# Two helices on a zinc ribbon: what makes a binder hold better

The target is a zinc ribbon domain-containing protein from Eubacteriales. The binder is a 69-residue minibinder.

Target sequence: MFEKLHSTSQYKIVEETANGRRYCFYCDVSKTAVFTTGPVCADSPETELLLAWGQARSYFNGCSECGRWIRDEAYNIDEMKCIECAPNKIIPRFCTDCGSPLESGTDRCPRCGRQPGNRVAAG

Starting binder sequence: PFTRREKEFALEILKFKVEGEPELERFVEEAEEFVEAEFEEDPELVRRLLRRLMRELIIWRRRFRRAAQ

The two are predicted to dock like this:
Amino acid sequence: MFEKLHSTSQYKIVEETANGRRYCFYCDVSKTAVFTTGPVCADSPETELLLAWGQARSYFNGCSECGRWIRDEAYNIDEMKCIECAPNKIIPRFCTDCGSPLESGTDRCPRCGRQPGNRVAAG
Amino acid sequence: PFTRREKEFALEILKFKVEGEPELERFVEEAEEFVEAEFEEDPELVRRLLRRLMRELIIWRRRFRRAAQ
């Protein structure tokens, strides 16, 4: 099972300081920032990344289908898969990613990805 | 149907969620004991339990991790 999981989510180094580099990890499905680490420094780039990911990992969920790392709002808990692999069939009265009334008539969920209005993500 | 691999995956993800929190780690260990004992008898009960636990931990983590950060 773990062999299917990616080693980390997508990330970028967003700052370099005297105390190390700061990593921002993104949800692989919604492409939104989930967690930005404090400064991390290690003897190798590979170790540095693993330490950084260790700070972020508990904010993510692993998709049992595709192995990607997913923020809570884009994760189908019942199937333990991302919403791309297992779209929510029983839609909450509001979108789990954005909080809008959802699918009770249309895709008024701004795709969870309208994110700019993001009552869930960026605040 | 809920498979053994899915059960194992769910347990591993739960362990990741609670890593470093002794009280929650103990709780997940107790849940694992139940799951291992019950899976062959009632896999769907185990599935529902694991989904419920994951939901509770996600809610807990969002609430407390945000407050702590």

The binder meets the target mainly through its first and third helices. On helix 1, the binder's Phe9 touches the target's Leu5, Gly62, Cys63, Ser64 and Met80, while its Lys17 reaches Ser58, Phe60, Asn61 and Asp72. On helix 3, a row of arginines faces the target's acidic Asp78 and Glu73, with Met54 and Ile58 against its Ile77. The site thus mixes greasy patches with charge.

Every structure and every effect on binding described here is computed, and none has been tested at the bench.

## Phe9 and the upper arginines of helix 3

The first variant is F9V, at the helix 1 phenylalanine described above. After F9V, the binder is predicted to hold on to the target more loosely than the starting design does, so the start remains the running best. No interface could be modelled with confidence. Valine is smaller and lacks the aromatic ring, so it probably fills this greasy spot less well.

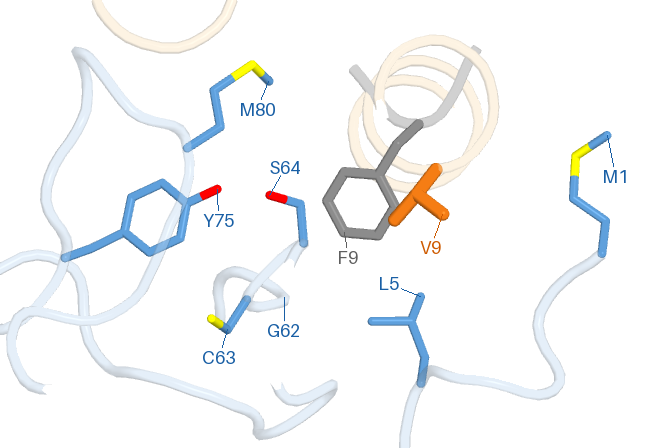
F9V on the binder, old side chain in gray and new one in orange, with the target's Leu5, Gly62, Ser64 and Met80 among the residues in blue. Here and below, any dashes link polar atoms that lie close in one sampled model; the text follows the consensus of the predictions, so the two can differ.

Next comes R51I + R65L. Arg51 pairs with the target's Asp78; Arg65 hydrogen-bonds to its Ser58 and lies against its Tyr59. With both mutations, the binder is predicted to bind just about as tightly, and the running best is unchanged. Ile51 touches the target's Ile77 and Asp78, and Leu65 keeps Tyr59. New greasy contact may offset the lost polar ones.

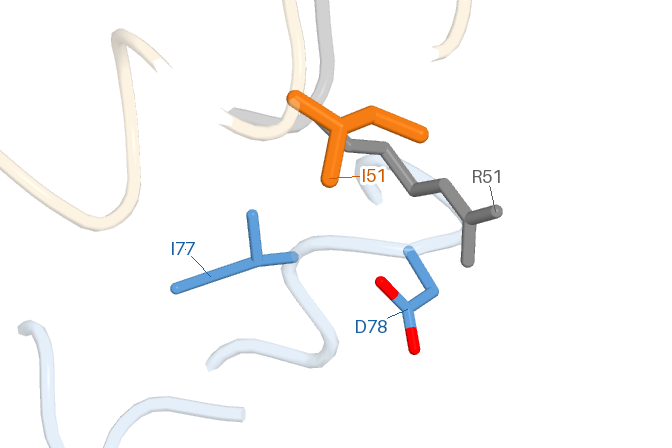
R51I on the binder, beside the target's Ile77 and Asp78.

The third variant is L24N + F27R + R51I + R55L. Leu24 and Phe27, on helix 2, have no steady contact with the target; Arg51 and Arg55 both pair with its Asp78, and Arg55 also touches its Ile77. L24N + F27R + R51I + R55L: a worse binder, by prediction, and not carried forward. The model gives no trustworthy interface, and the contacts don't show which mutation is to blame.

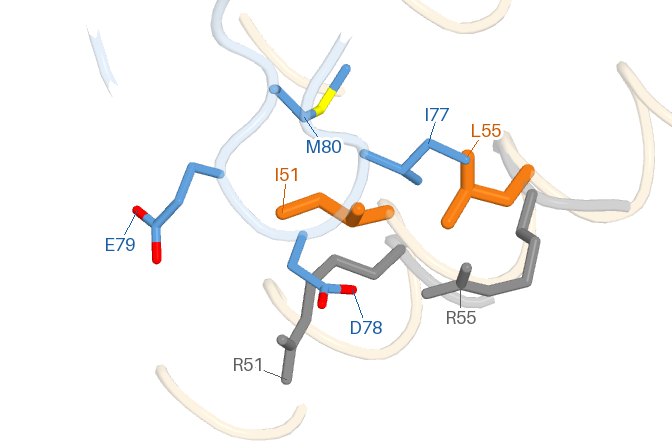
R51I and R55L, with the variant laid onto the earlier design's pose, near the target's Ile77, Asp78, Glu79 and Met80.

## Lys17, Ile58 and the charged edge

K17R + R51W changes one residue on each main helix. Lys17 hydrogen-bonds to the target's Asn61 and to the backbone of its Ser58 and Phe60, and pairs with Asp72; Arg51 pairs with Asp78. After K17R + R51W, the binder is expected to hold on more loosely than the running best, which stays in place. The interface can't be modelled reliably. Arg17 keeps the positive charge, so charge at that position is not an obvious cause.

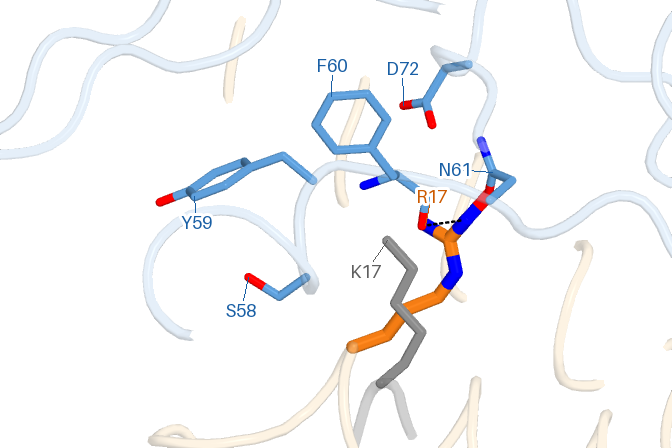
K17R on the binder, near the target's Ser58, Phe60, Asn61 and Asp72.

R5I + E19Y + M54V + I58H spreads wider. Arg5 makes only slight contact with the target's Met1, Glu19 pairs with its Arg57, Met54 touches its Ile77, and Ile58 touches its Asp72 and Ile77. With these four, the binder is predicted to bind less tightly, and the running best stands. No dependable contacts emerge. Tyr19 cannot replace the negative charge facing Arg57, which may contribute, but the four effects can't be separated.

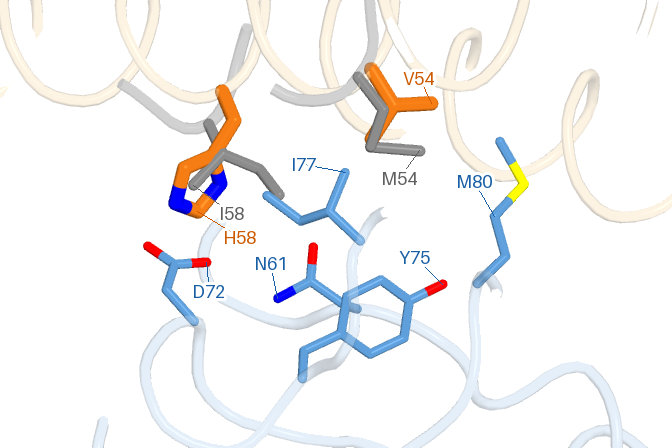
M54V and I58H on the binder, near the target's Asn61, Asp72, Ile77 and Met80.

E6Y + R51Y + R55Y + R66K follows. Glu6 has no steady contact; Arg51 and Arg55 sit at the target's Asp78 as before, and Arg66 pairs with its Glu73. E6Y + R51Y + R55Y + R66K: a worse binder, the model predicts, so it is dropped. The interface is again uncertain. Lys66 preserves its charge, while three added tyrosines bring bulk that may be hard to accommodate.

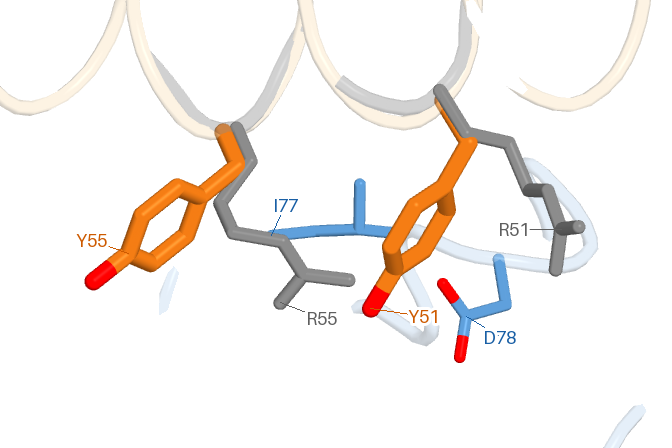
R51Y and R55Y, with the variant laid onto the earlier design's pose, near the target's Ile77 and Asp78.

## Position 16 and the lower end of helix 3

F16I is a single mutation on helix 1, where Phe16 lies against the target's Arg57. After F16I, the binder is predicted to hold on far more tightly than the running best does, and it becomes the new one. Ile16 still touches Arg57, so the listed contacts don't account for so large a gain.

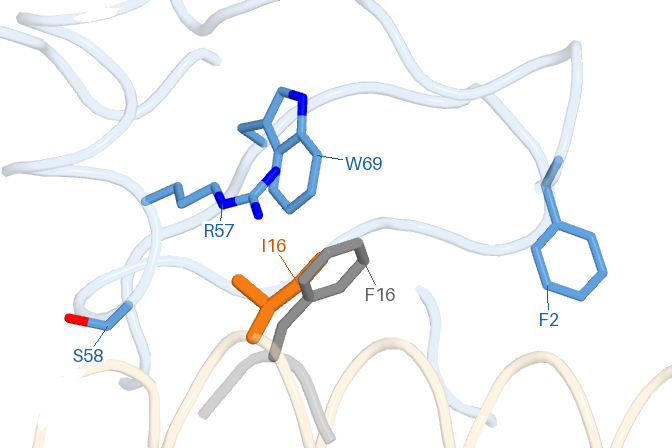
F16I on the binder, near the target's Phe2, Arg57, Ser58 and Trp69.

On this new background comes F9Y + R51L + A67E + A68E. Phe9 still covers the target's Leu5 and Met80, now with Phe2; Arg51 holds Asp78; Ala67 touches Phe35 and Tyr59; and Ala68 has no steady contact. With these mutations, the binder is predicted to bind far less tightly, and the running best is kept. No contact can be placed with confidence. Glu67 would set a charge against two aromatic residues, a plausible part of the loss.

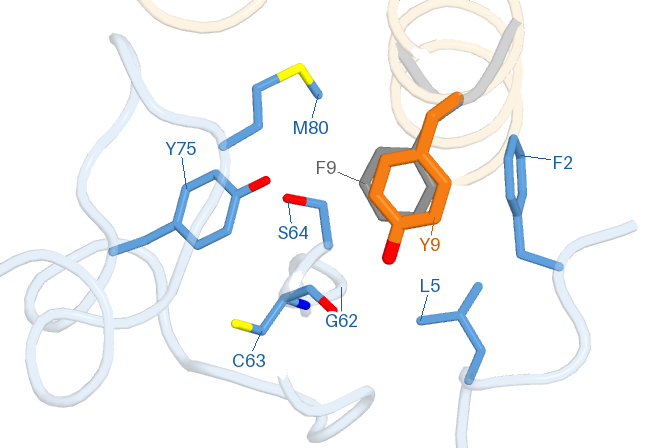
F9Y, with the variant laid onto the earlier design's pose, near the target's Phe2, Leu5, Ser64 and Met80.

R62N + F64Q works near the end of helix 3. Arg62 pairs with the target's Glu73, while Phe64 has no steady contact. R62N + F64Q: a better binder, by prediction, and the new running best. Asn62 gives up the charge pair but hydrogen-bonds to the backbone of the target's Thr96. Gln64 still makes no steady contact, and the gain can't be assigned to either mutation.

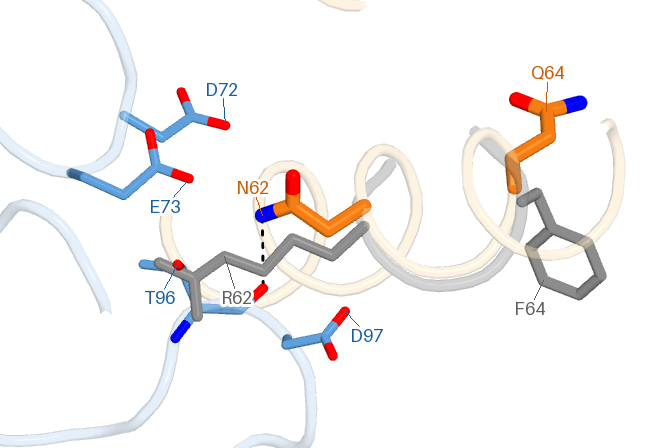
R62N and F64Q, with the old binder laid onto the new pose, near the target's Asp72, Glu73, Thr96 and Asp97.

## The middle of both helices

I16L + K17A + I58V + R61D hits four contact positions. Ile16 touches the target's Arg57 and Trp69; Lys17 holds Asn61 and Asp72; Ile58 touches Asp72 and Thr96; Arg61 hydrogen-bonds to Ser58 and lies against Tyr59. After these changes, the binder is predicted to hold on far more loosely than the running best, which remains. The modelled interface is unreliable. Ala17 cannot pair with Asp72, a likely contributor.

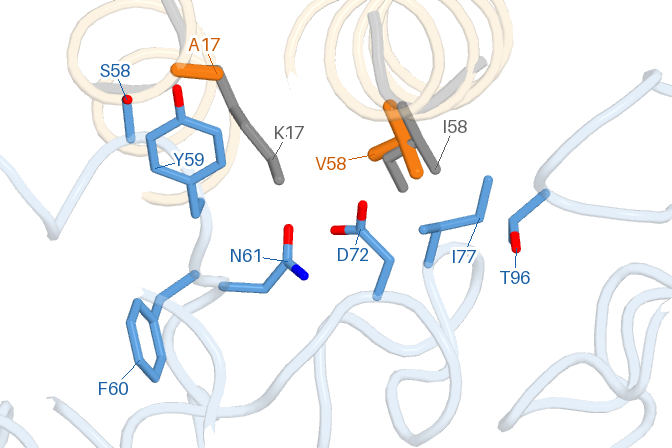
K17A and I58V, with the variant laid onto the earlier design's pose, near the target's Asn61, Asp72, Ile77 and Thr96.

In E6D + R55I, Glu6 touches the target's Met80 and Arg55 touches its Ile77 and Phe94. With E6D + R55I, the binder appears, in the model, to bind about as tightly, and the running best is not replaced. Both new residues keep those contacts, which fits the small effect.

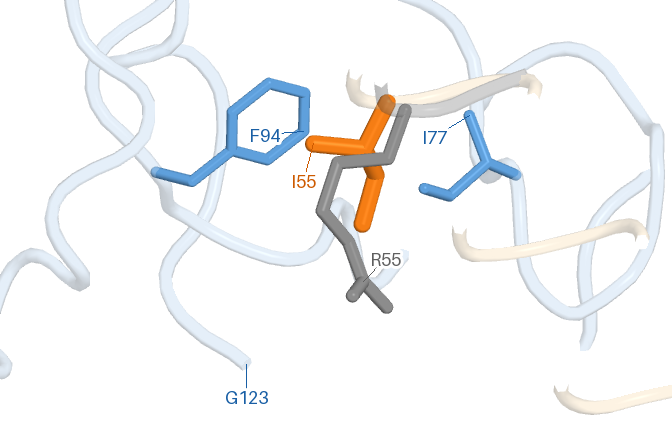
R55I on the binder, near the target's Ile77, Phe94 and Gly123.

I13Q + R51I comes next. Ile13 makes only light contact with the target's Gly62 and Trp69, and Arg51 pairs with its Asp78. I13Q + R51I: a better binder, the prediction says, and the new running best. Gln13 hydrogen-bonds to the backbone of Gly62, while Ile51 touches Asp78 without the charge pair. The binder's Arg47 also gains a hydrogen bond to Asp78's backbone. The new polar contacts may help, though the two mutations are not separated.

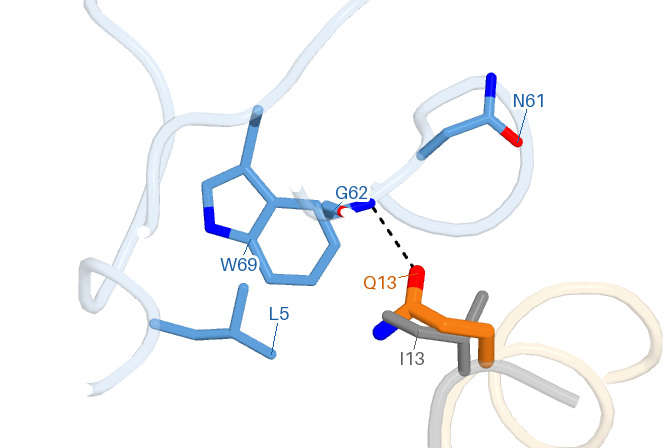
I13Q on the binder, near the target's Leu5, Asn61, Gly62 and Trp69.

## The Met80 side and the Asp72 side

E6Y + R47K + I58L + R63Y starts from Glu6 on the target's Phe2 and Met80, Arg47 hydrogen-bonded to the backbone of Asp78, Ile58 on Asp72, and Arg63 hydrogen-bonded to the backbone of Asp97. After this change, the binder is predicted to hold on more loosely than the running best, which stays. Tyr6 and Leu58 keep their contacts, but Lys47 and Tyr63 lose their hydrogen bonds, a likely part of the cost.

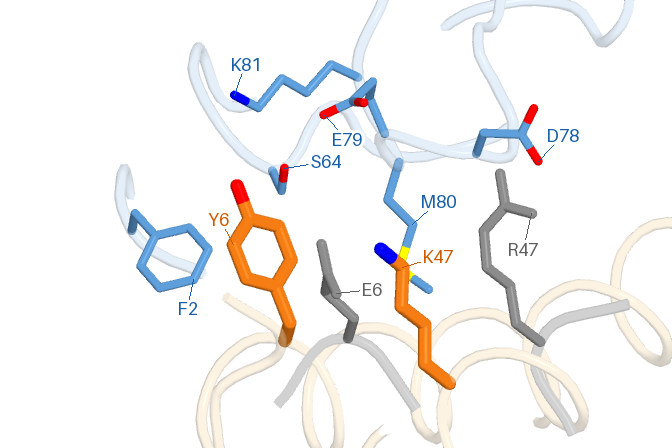
E6Y and R47K on the binder, near the target's Phe2, Asp78, Glu79 and Met80.

E12S + I51V + R55L + I58V is mostly a set of greasy swaps. Glu12 has no steady contact, Ile51 touches the target's Asp78, Arg55 pairs with Asp78 and touches Phe94, and Ile58 touches Asp72. With these, the binder is predicted to bind about as tightly, so nothing is carried forward. Ser12 meets Phe2, Val51 keeps Asp78, Leu55 moves to Ile77, and Val58 touches Asp72 and Thr96. Gains and losses may roughly cancel.

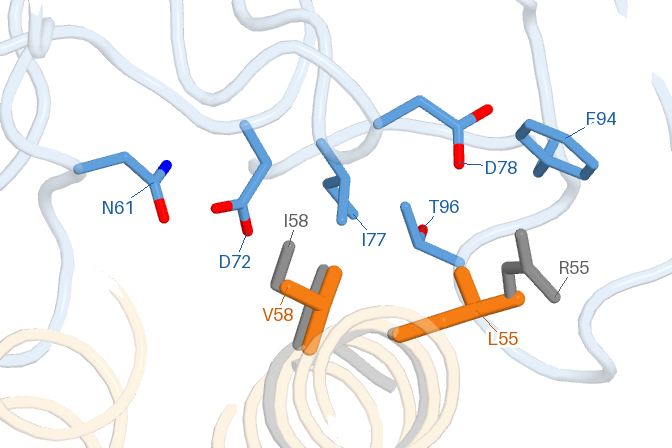
R55L and I58V on the binder, near the target's Asp72, Ile77, Asp78 and Phe94.

F9V + A10Y + I16Y + R61W returns to helix 1. Phe9 covers the target's Phe2, Leu5, Gly62, Ser64 and Met80; Ala10 grazes Met80; Ile16 touches Arg57 and Trp69; Arg61 hydrogen-bonds to Ser58 and touches Tyr59. F9V + A10Y + I16Y + R61W: a worse binder, by prediction, and set aside. Tyr10 gains Glu79, Met80 and the backbone of Asp78, but Val9 keeps only Phe2, Tyr16 loses Trp69, and Trp61 loses its hydrogen bond. The lost contacts plausibly outweigh the new ones.

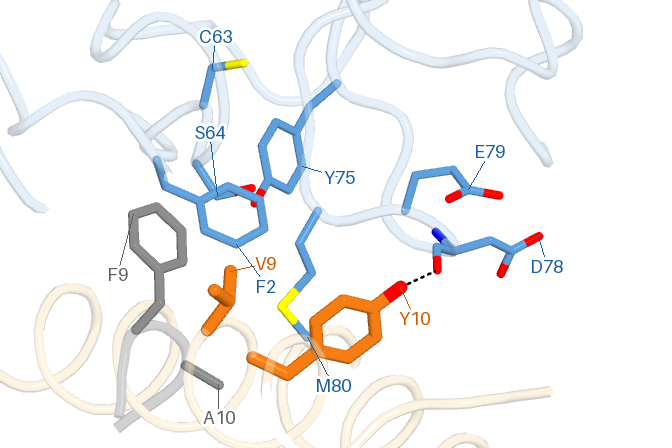
F9V and A10Y on the binder, near the target's Phe2, Ser64, Asp78 and Met80.

I58M + N62R + R65L + A68N works along helix 3. Ile58 touches the target's Asp72; Asn62 hydrogen-bonds to the backbone of Thr96; Arg65 does so to the backbone of Val34 and touches Tyr59; Ala68 has no steady contact. After these mutations, the binder is predicted to hold on more tightly than the running best does, and it takes over. Met58 reaches Asn61, Asp72 and Ile77, Arg62 pairs with Glu73, and Leu65 touches Phe35 and Tyr59. Asn68 still makes no steady contact. The wider greasy contact and the charge pair may both help, but the credit is shared.

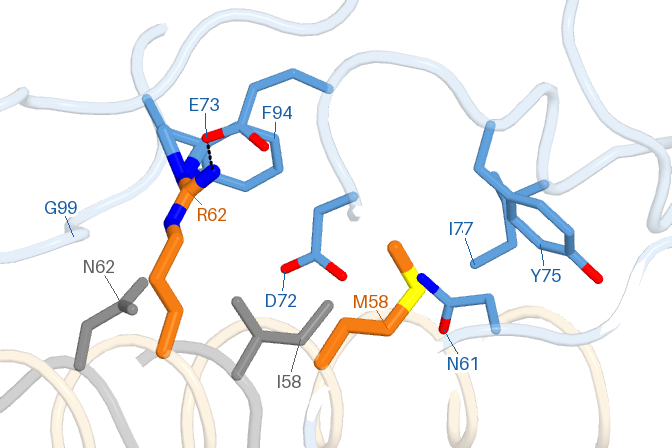
I58M and N62R on the binder, near the target's Asn61, Asp72, Glu73 and Ile77.

This last variant is the overall best, predicted to bind far more tightly than the start. It differs by I13Q, F16I, R51I, I58M, F64Q, R65L and A68N.

Final binder sequence: PFTRREKEFALEQLKIKVEGEPELERFVEEAEEFVEAEFEEDPELVRRLLIRLMRELMIWRRRQLRANQ

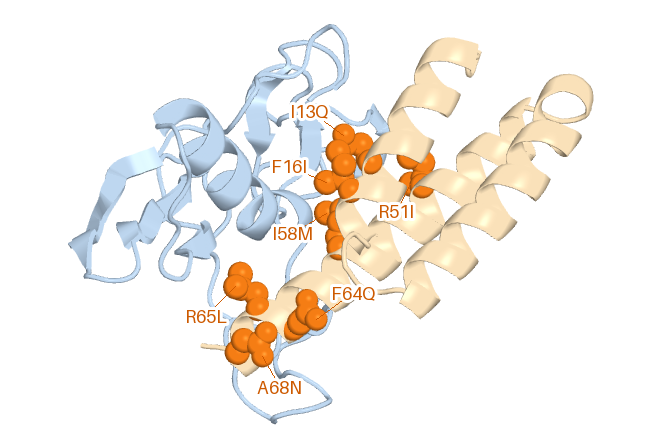
The whole final complex, target in pale blue and binder in pale orange, with the side chains that differ from the start as orange spheres.

## What this target wants from a binder

On helix 1, the predictions favor phenylalanine at 9, against the target's Phe2, Leu5 and Met80; valine alone costs binding there. Isoleucine at 16 has the clearest support, since F16I was tested by itself. Lysine at 17 suits Asn61 and Asp72, and its replacements appear only in losing groups. Glutamine at 13 is promising, but it arrived with R51I.

On helix 3, a small greasy residue at 51 is tolerated beside Ile77 and Asp78, while tryptophan and tyrosine appear only in losing groups. Position 55 accepts arginine, isoleucine or leucine in some settings. Methionine at 58 and leucine at 65 came with the last gain, so their separate worth is unknown. Position 62 improved in company both as asparagine and as arginine. Arginines at 47 and 61 are best kept, given their hydrogen bonds to Asp78's backbone and Ser58, though their replacements were tested only in groups.

The predictions advise against shrinking Phe9. More tentatively, they also warn against removing the charge at 17, placing acids at 61 or 67, and crowding helix 3 with aromatics.